Biochemist: The target is a TF-B3 domain-containing protein from Glycine subgen. Soja.

Its sequence: MPPLEQQTCGRPVPRLTTRKYVWTTEVTQSMLGASYPLVLPTSVGPYVHACAQHMTILRKHAPALQWNVIVNGEKYITRPWYQFLVDSDFIHGDEISFYFRSYDKVWEMVIRRQKDWEDTDSD

The starting minibinder: SPSLDELFAEVFRLSNTARQRRLHKRYQQLQAMRAAGPLSEEEQIEAEEEDGETRAILLEFLAELAQ

Co-folded model of the target and the binder:
Amino acid sequence: MPPLEQQTCGRPVPRLTTRKYVWTTEVTQSMLGASYPLVLPTSVGPYVHACAQHMTILRKHAPALQWNVIVNGEKYITRPWYQFLVDSDFIHGDEISFYFRSYDKVWEMVIRRQKDWEDTDSD
Amino acid sequence: SPSLDELFAEVFRLSNTARQRRLHKRYQQLQAMRAAGPLSEEEQIEAEEEDGETRAILLEFLAELAQ
Repeated sequence: MPPLEQQTCGRPVPRLTTRKYVWTTEVTQSMLGASYPLVLPTSVGPYVHACAQHMTILRKHAPALQWNVIVNGEKYITRPWYQFLVDSDFIHGDEISFYFRSYDKVWEMVIRRQKDWEDTDSD
Repeated sequence: SPSLDELFAEVFRLSNTARQRRLHKRYQQLQAMRAAGPLSEEEQIEAEEEDGETRAILLEFLAELAQ
């Protein structure tokens, strides 16, 4: 019988998922001004293939996103990218990091707001 | 493979952008947390994930600077 996962008697609880960093996008002023596609770096290709060009993206404290990747020479997220930026109140300088879980082919998103950076870097 | 300290040194020798300084501050905060005491297993896993992200971003910076 496995130990109770919630027990803290000196045995750490294993993470339910492991994730690998894939890429970071910085939000630019031009992205906020018009509905441009997000071009994915070439290094993302194997992960897009692994998820069959459909990204289920988990977010902290928000419903998951469901994005389809369009492949035409390069790889793009089109219409939902701009809508996501506007709906989530991003500003120029915010960063979004994407992680991939190979176990279940699900993505995780980590958002780092420029406002938090400015407070940290003021020293 | 180079250490994160070596990668930061190389990137900062070549440029000094706000993104580089932000990433470096984040790394320093993580190192301070490690120095403050032993991390739980969960904290150690998270720290290793952050190290992997930092490495990947530093390599991206170096690739951009080589152009």

Structural biologist: Every structure and every effect on binding we discuss is a computed prediction, not a measurement.

Biochemist: What does I45->M, in the binder's third helix, do?

Structural biologist: It underperforms in silico, so the starting design stays as the reference, our best so far. I45 only grazes target R15, yet with methionine the binder cannot be placed reliably on the target. So light a contact does not explain the loss.

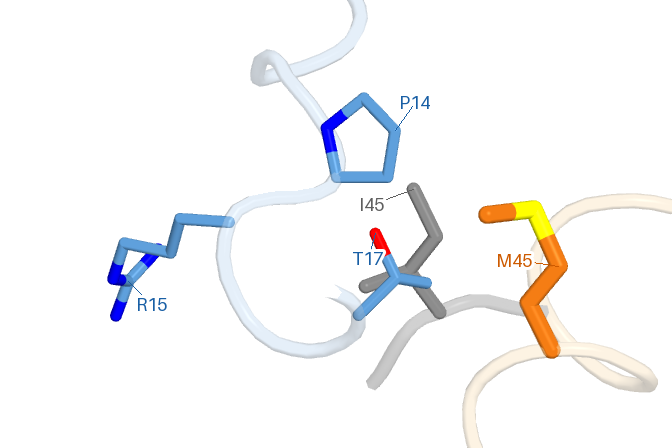
I45->M beside target P14, R15 and T17, with the old side chain gray, the new one orange and target residues blue. These views use one predicted model apiece and draw its polar contacts as dashes; the text follows the consensus of the predictions, so the two can differ.

Biochemist: And E49->Q, one turn along that helix?

Structural biologist: This variant also underperforms in silico and is dropped. Binder E49 lies against target R19 and forms a salt bridge with it. Glutamine has a similar shape but no charge, and the variant has no dependable pose. In this sequence, the charge may help settle the binder.

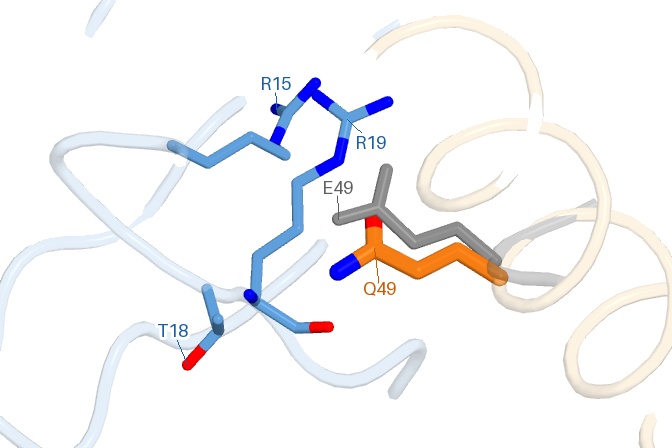
E49->Q laid onto the earlier pose, with target R15, T18 and R19.

Biochemist: How about G52->V, also in helix 3?

Structural biologist: It outperforms the reference in silico and replaces it. Glycine makes no steady contact, while valine brushes target Y21. Binder E49 also trades its salt bridge for packing against target K20 and Y21 and a hydrogen bond to the Y21 backbone. A small hydrophobic side chain plausibly suits the aromatic ring, and replacing glycine may steady the helix.

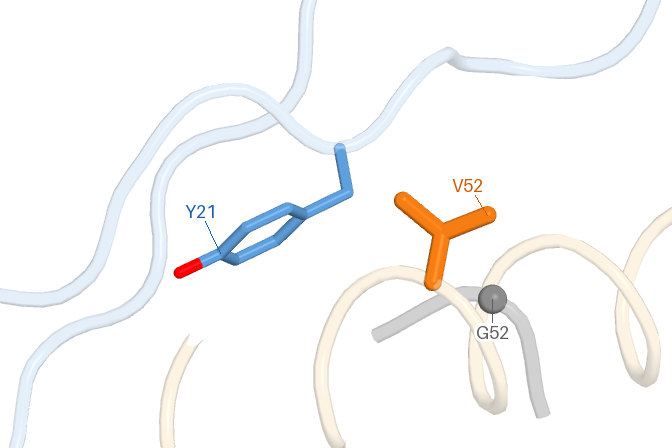
G52->V with target Y21.

Biochemist: What happens with R19->I/E53->Q?

Structural biologist: The pair underperforms by a wide margin in silico. In the reference, binder R19 in helix 2 forms salt bridges with target E26 and E95. Binder E53 in helix 3 rests on target Y21, hydrogen-bonds to S97 and Y99, and pairs with R112. The variant has no reliable pose, probably because both helices lose charge pairing, though I cannot divide the blame.

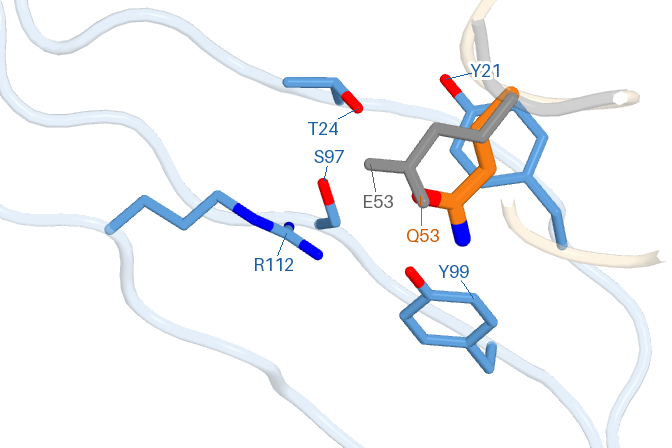
E53->Q laid onto the earlier pose, with target Y21, T24, S97, Y99 and R112.

Biochemist: And P2->M/E6->A, near the binder's N terminus?

Structural biologist: In silico it outperforms the reference, and both mutations are kept. Position 2 is in a loop and position 6 in helix 1. Neither touches the target steadily before or after, so the contacts leave this gain unexplained.

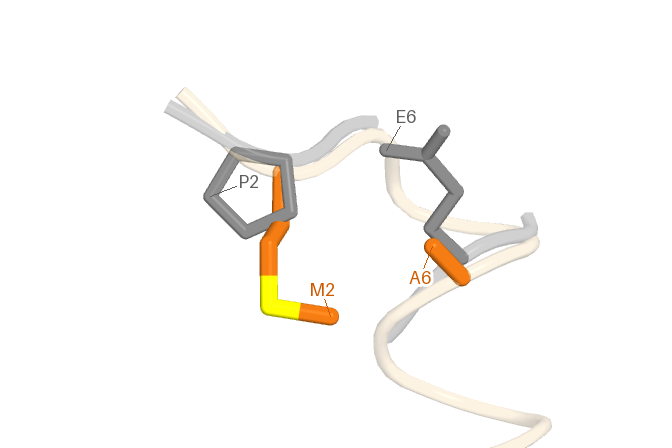
P2->M/E6->A, with no target residue close enough to be drawn.

Biochemist: What about Q29->K in helix 2?

Structural biologist: This one greatly outperforms the reference in silico and takes its place. Glutamine has no steady partner, whereas lysine lies against target W117, as binder R26 now does too. Binder E49 regains its salt bridge with target R19 and meets Y99, giving up target K20 and the Y21 backbone bond. Binder R22 loses its bridge to target E95. Lysine's long chain and positive tip suit a tryptophan ring, which may underlie the gain, along with the nearby acidic tail of the target.

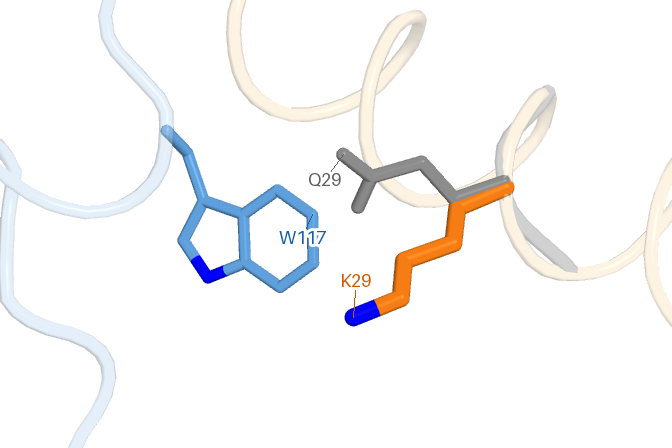
Q29->K with target W117, the old binder laid onto the new pose.

Biochemist: How does E42->F/I45->W/E49->D fare?

Structural biologist: It underperforms heavily in silico and is discarded. In helix 3, positions 42 and 45 have no steady contact in the reference. Now F42 grazes target K60, and W45 lies on target R15 and L16. Binder D49 keeps the salt bridge to target R19 and the Y99 contact, but no longer packs against R19. The added contacts do not translate into a gain, and no single mutation is clearly responsible.

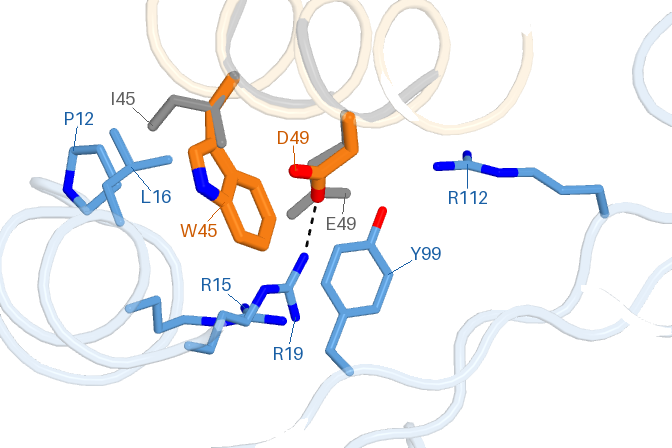
I45->W/E49->D with target R15, L16, R19 and Y99, the old binder laid onto the new pose.

Biochemist: And K25->M/R26->Y in helix 2?

Structural biologist: That variant strongly underperforms in silico. Both original residues lean on target W117, and R26 also touches target R112. Removing that like-charge pairing might look helpful, but no trustworthy pose remains. Losing two positive charges near the target's acidic tail is a plausible cause.

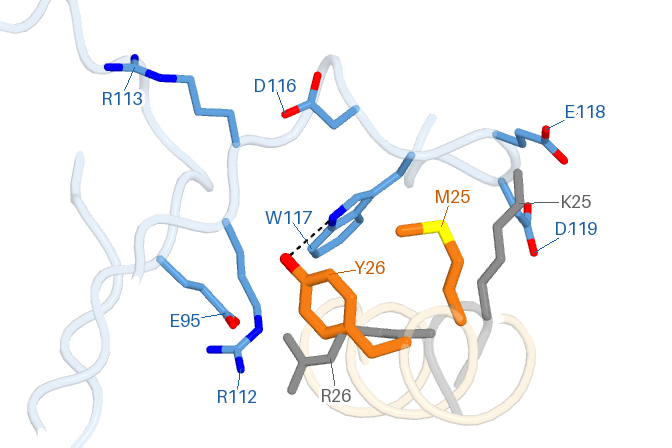
K25->M/R26->Y with target residues including R112, D116, W117, E118 and D119.

Biochemist: What comes of S15->A/E49->Q/F61->M?

Structural biologist: Together they outperform in silico, giving a new reference. Binder Q49 replaces the salt bridge with hydrogen bonds to target R19, including its backbone, and still packs there, though it leaves target Y99. Binder R21 gains packing and a salt bridge with target D119. Loop position 15 and helix 3 position 61 make no steady contact either way. E49->Q alone hurts the starting design, so its effect seems to depend on the surrounding sequence, and none of the three can take sole credit.

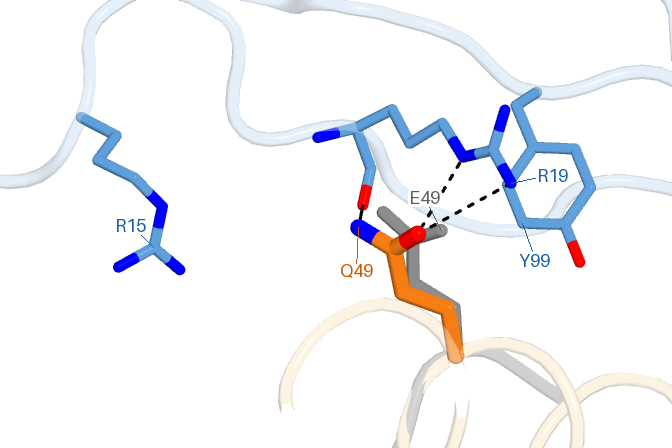
E49->Q with target R15, R19 and Y99.

Biochemist: What about I45->V/E50->D in helix 3?

Structural biologist: It roughly matches the reference in silico and is not adopted. Binder position 45 swaps a glancing touch on target R15 for packing against L16. D50 keeps the salt bridge that E50 makes with target R112, suggesting that either acid can reach it.

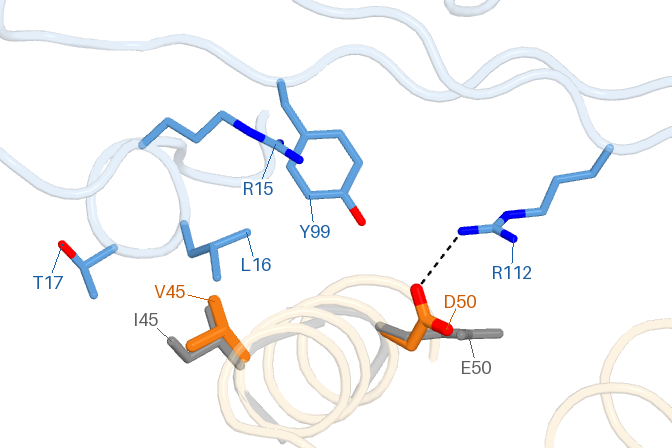
I45->V/E50->D with target R15, L16, T17, Y99 and R112.

Biochemist: And R19->Q/R21->Y in helix 2?

Structural biologist: In silico, this underperforms severely. Binder R19 pairs with target E26 and E95, and binder R21 with target D119. Neither neutral replacement can form a salt bridge, which probably explains why the binder's placement becomes uncertain.

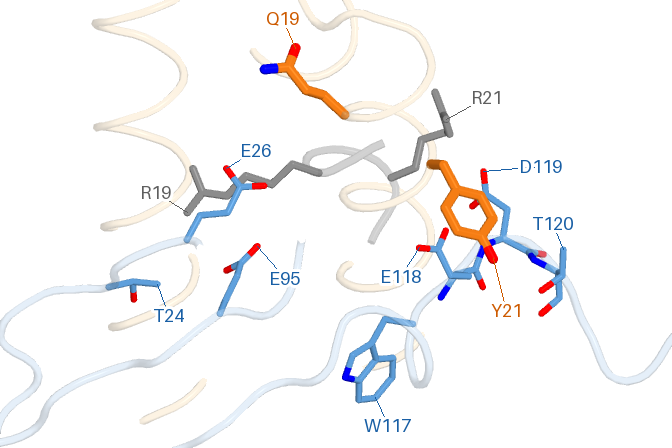
R19->Q/R21->Y laid onto the earlier pose, with target residues including E26, E95 and D119.

Biochemist: How does R26->I/E50->G compare?

Structural biologist: It underperforms by a long way in silico, with no dependable pose. Binder R26 lies against target R112 and W117, while binder E50 pairs with that same R112, perhaps offsetting the repulsion between the arginines. The mutations remove this arrangement, and glycine may also loosen helix 3, but their effects cannot be separated.

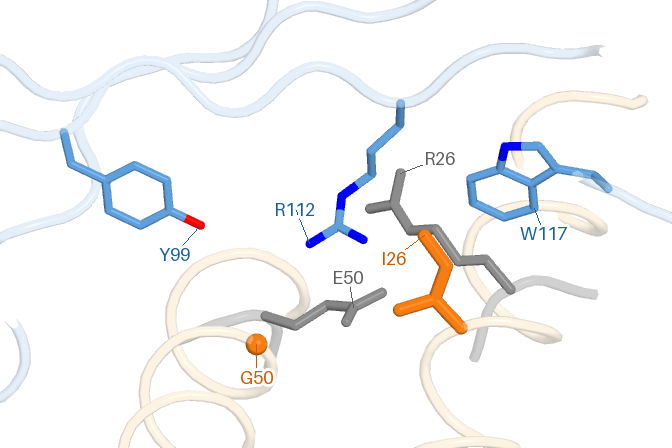
R26->I/E50->G with target Y99, R112 and W117.

Biochemist: What does R21->E/R22->E/K25->Y do?

Structural biologist: The triple mutation greatly underperforms in silico and leaves the pose unresolved. In the reference, binder R21 pairs with target D119. Binder R22 bridges to target E26, hydrogen-bonds to the G93 backbone, and nestles against G93, Q114, W117 and E118. Binder K25 touches target W117 and bonds to the E118 backbone. Two new acids on helix 2 would probably be repelled by this acidic surface.

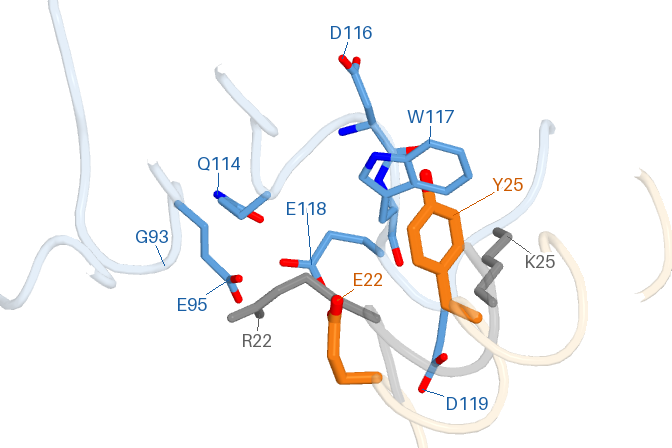
R22->E/K25->Y laid onto the earlier pose, with target residues including G93, Q114, W117 and E118.

Biochemist: And K25->E alone?

Structural biologist: It underperforms sharply in silico. Lysine's contacts with target W117 and E118 disappear, and glutamate finds no steady partner. Binder R21 also loses target D119, and binder R19 stops packing against target E95. A new hydrogen bond from binder Q49 to the target's Y21 backbone does not compensate. I infer that one reversed charge is enough to push the acidic tail away.

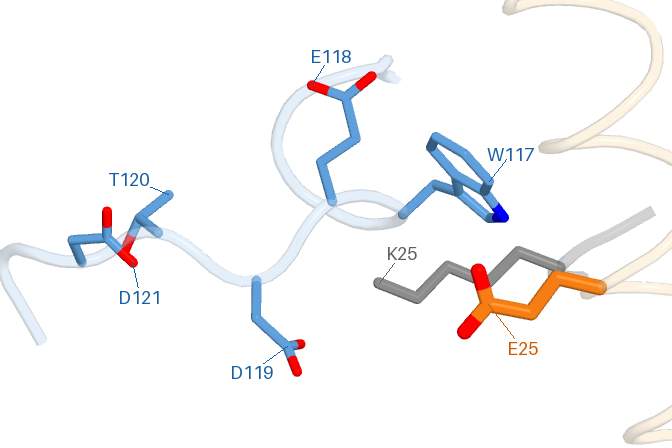
K25->E with target W117, E118, D119, T120 and D121.

Biochemist: What about R19->N in the binder?

Structural biologist: This variant underperforms drastically in silico and cannot be placed with confidence. Arginine packs against target E26 and E95 and forms salt bridges with both, whereas asparagine is short and neutral. As a single mutation, it points to R19 itself, probably for its charge and reach.

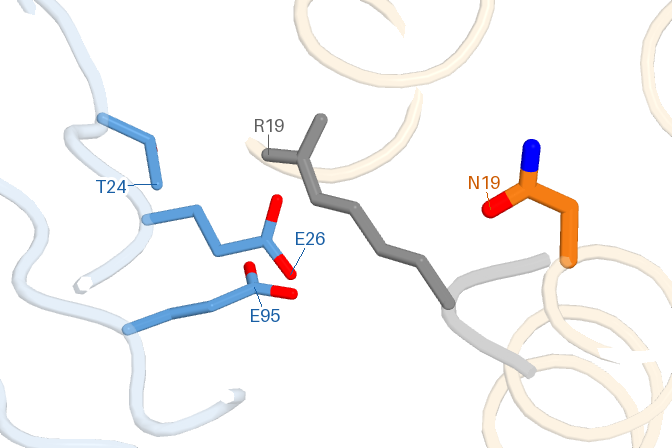
R19->N laid onto the earlier pose, with target T24, E26 and E95.

Biochemist: And R21->E/R26->S?

Structural biologist: The pair heavily underperforms in silico, without a reliable pose. Glutamate puts an acid where binder R21 pairs with target D119, and serine is probably too short to reproduce R26's packing against target R112 and W117. Either or both could cause the loss.

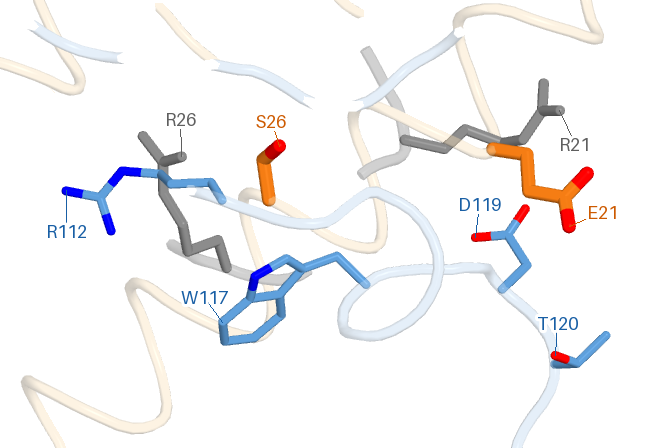
R21->E/R26->S laid onto the earlier pose, with target R112, W117, D119 and T120.

Biochemist: Which design is best overall?

Structural biologist: The one carrying P2->M/E6->A/S15->A/Q29->K/E49->Q/G52->V/F61->M. It far outperforms the starting design in silico, and its interface is predicted with confidence.

Its sequence: SMSLDALFAEVFRLANTARQRRLHKRYQKLQAMRAAGPLSEEEQIEAEQEDVETRAILLEMLAELAQ

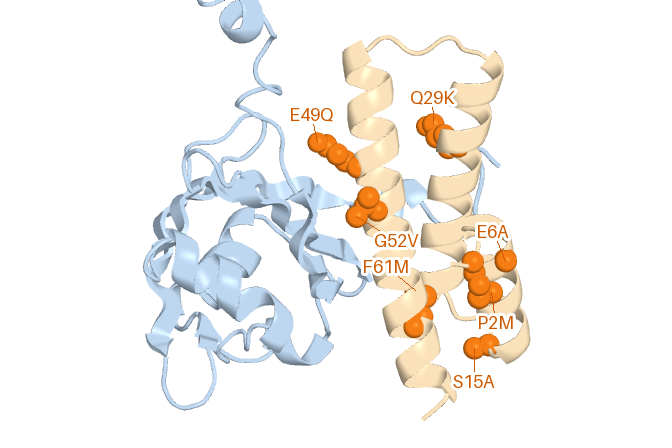
The whole final complex, with the target pale blue, the binder pale orange and side chains that differ from the start as orange spheres.

Biochemist: So what does this target want from a binder?

Structural biologist: The predictions favor long, positive side chains along helix 2. Binder R19, R21 and R22 meet the target's acids E26, E95 and D119, while binder R22, K25, R26 and K29 gather around target W117. Single mutations support R19, K25 and K29 most directly; the others change only in combination.

On helix 3, they favor acids at 50 and 53 facing target R112, with E53 also hydrogen-bonding to target S97 and Y99. Small hydrophobic residues, V52 and A56, sit against target Y21, and binder I57 meets target T24. Position 49 suits a polar partner for target R19, with the choice of glutamate or glutamine depending on context.

The predictions argue against neutralizing or reversing the charges of helix 2, even at R26 beside the target's arginine. Both variants with a longer or bulkier residue at 45 also lose ground, so isoleucine or valine is the safer choice there.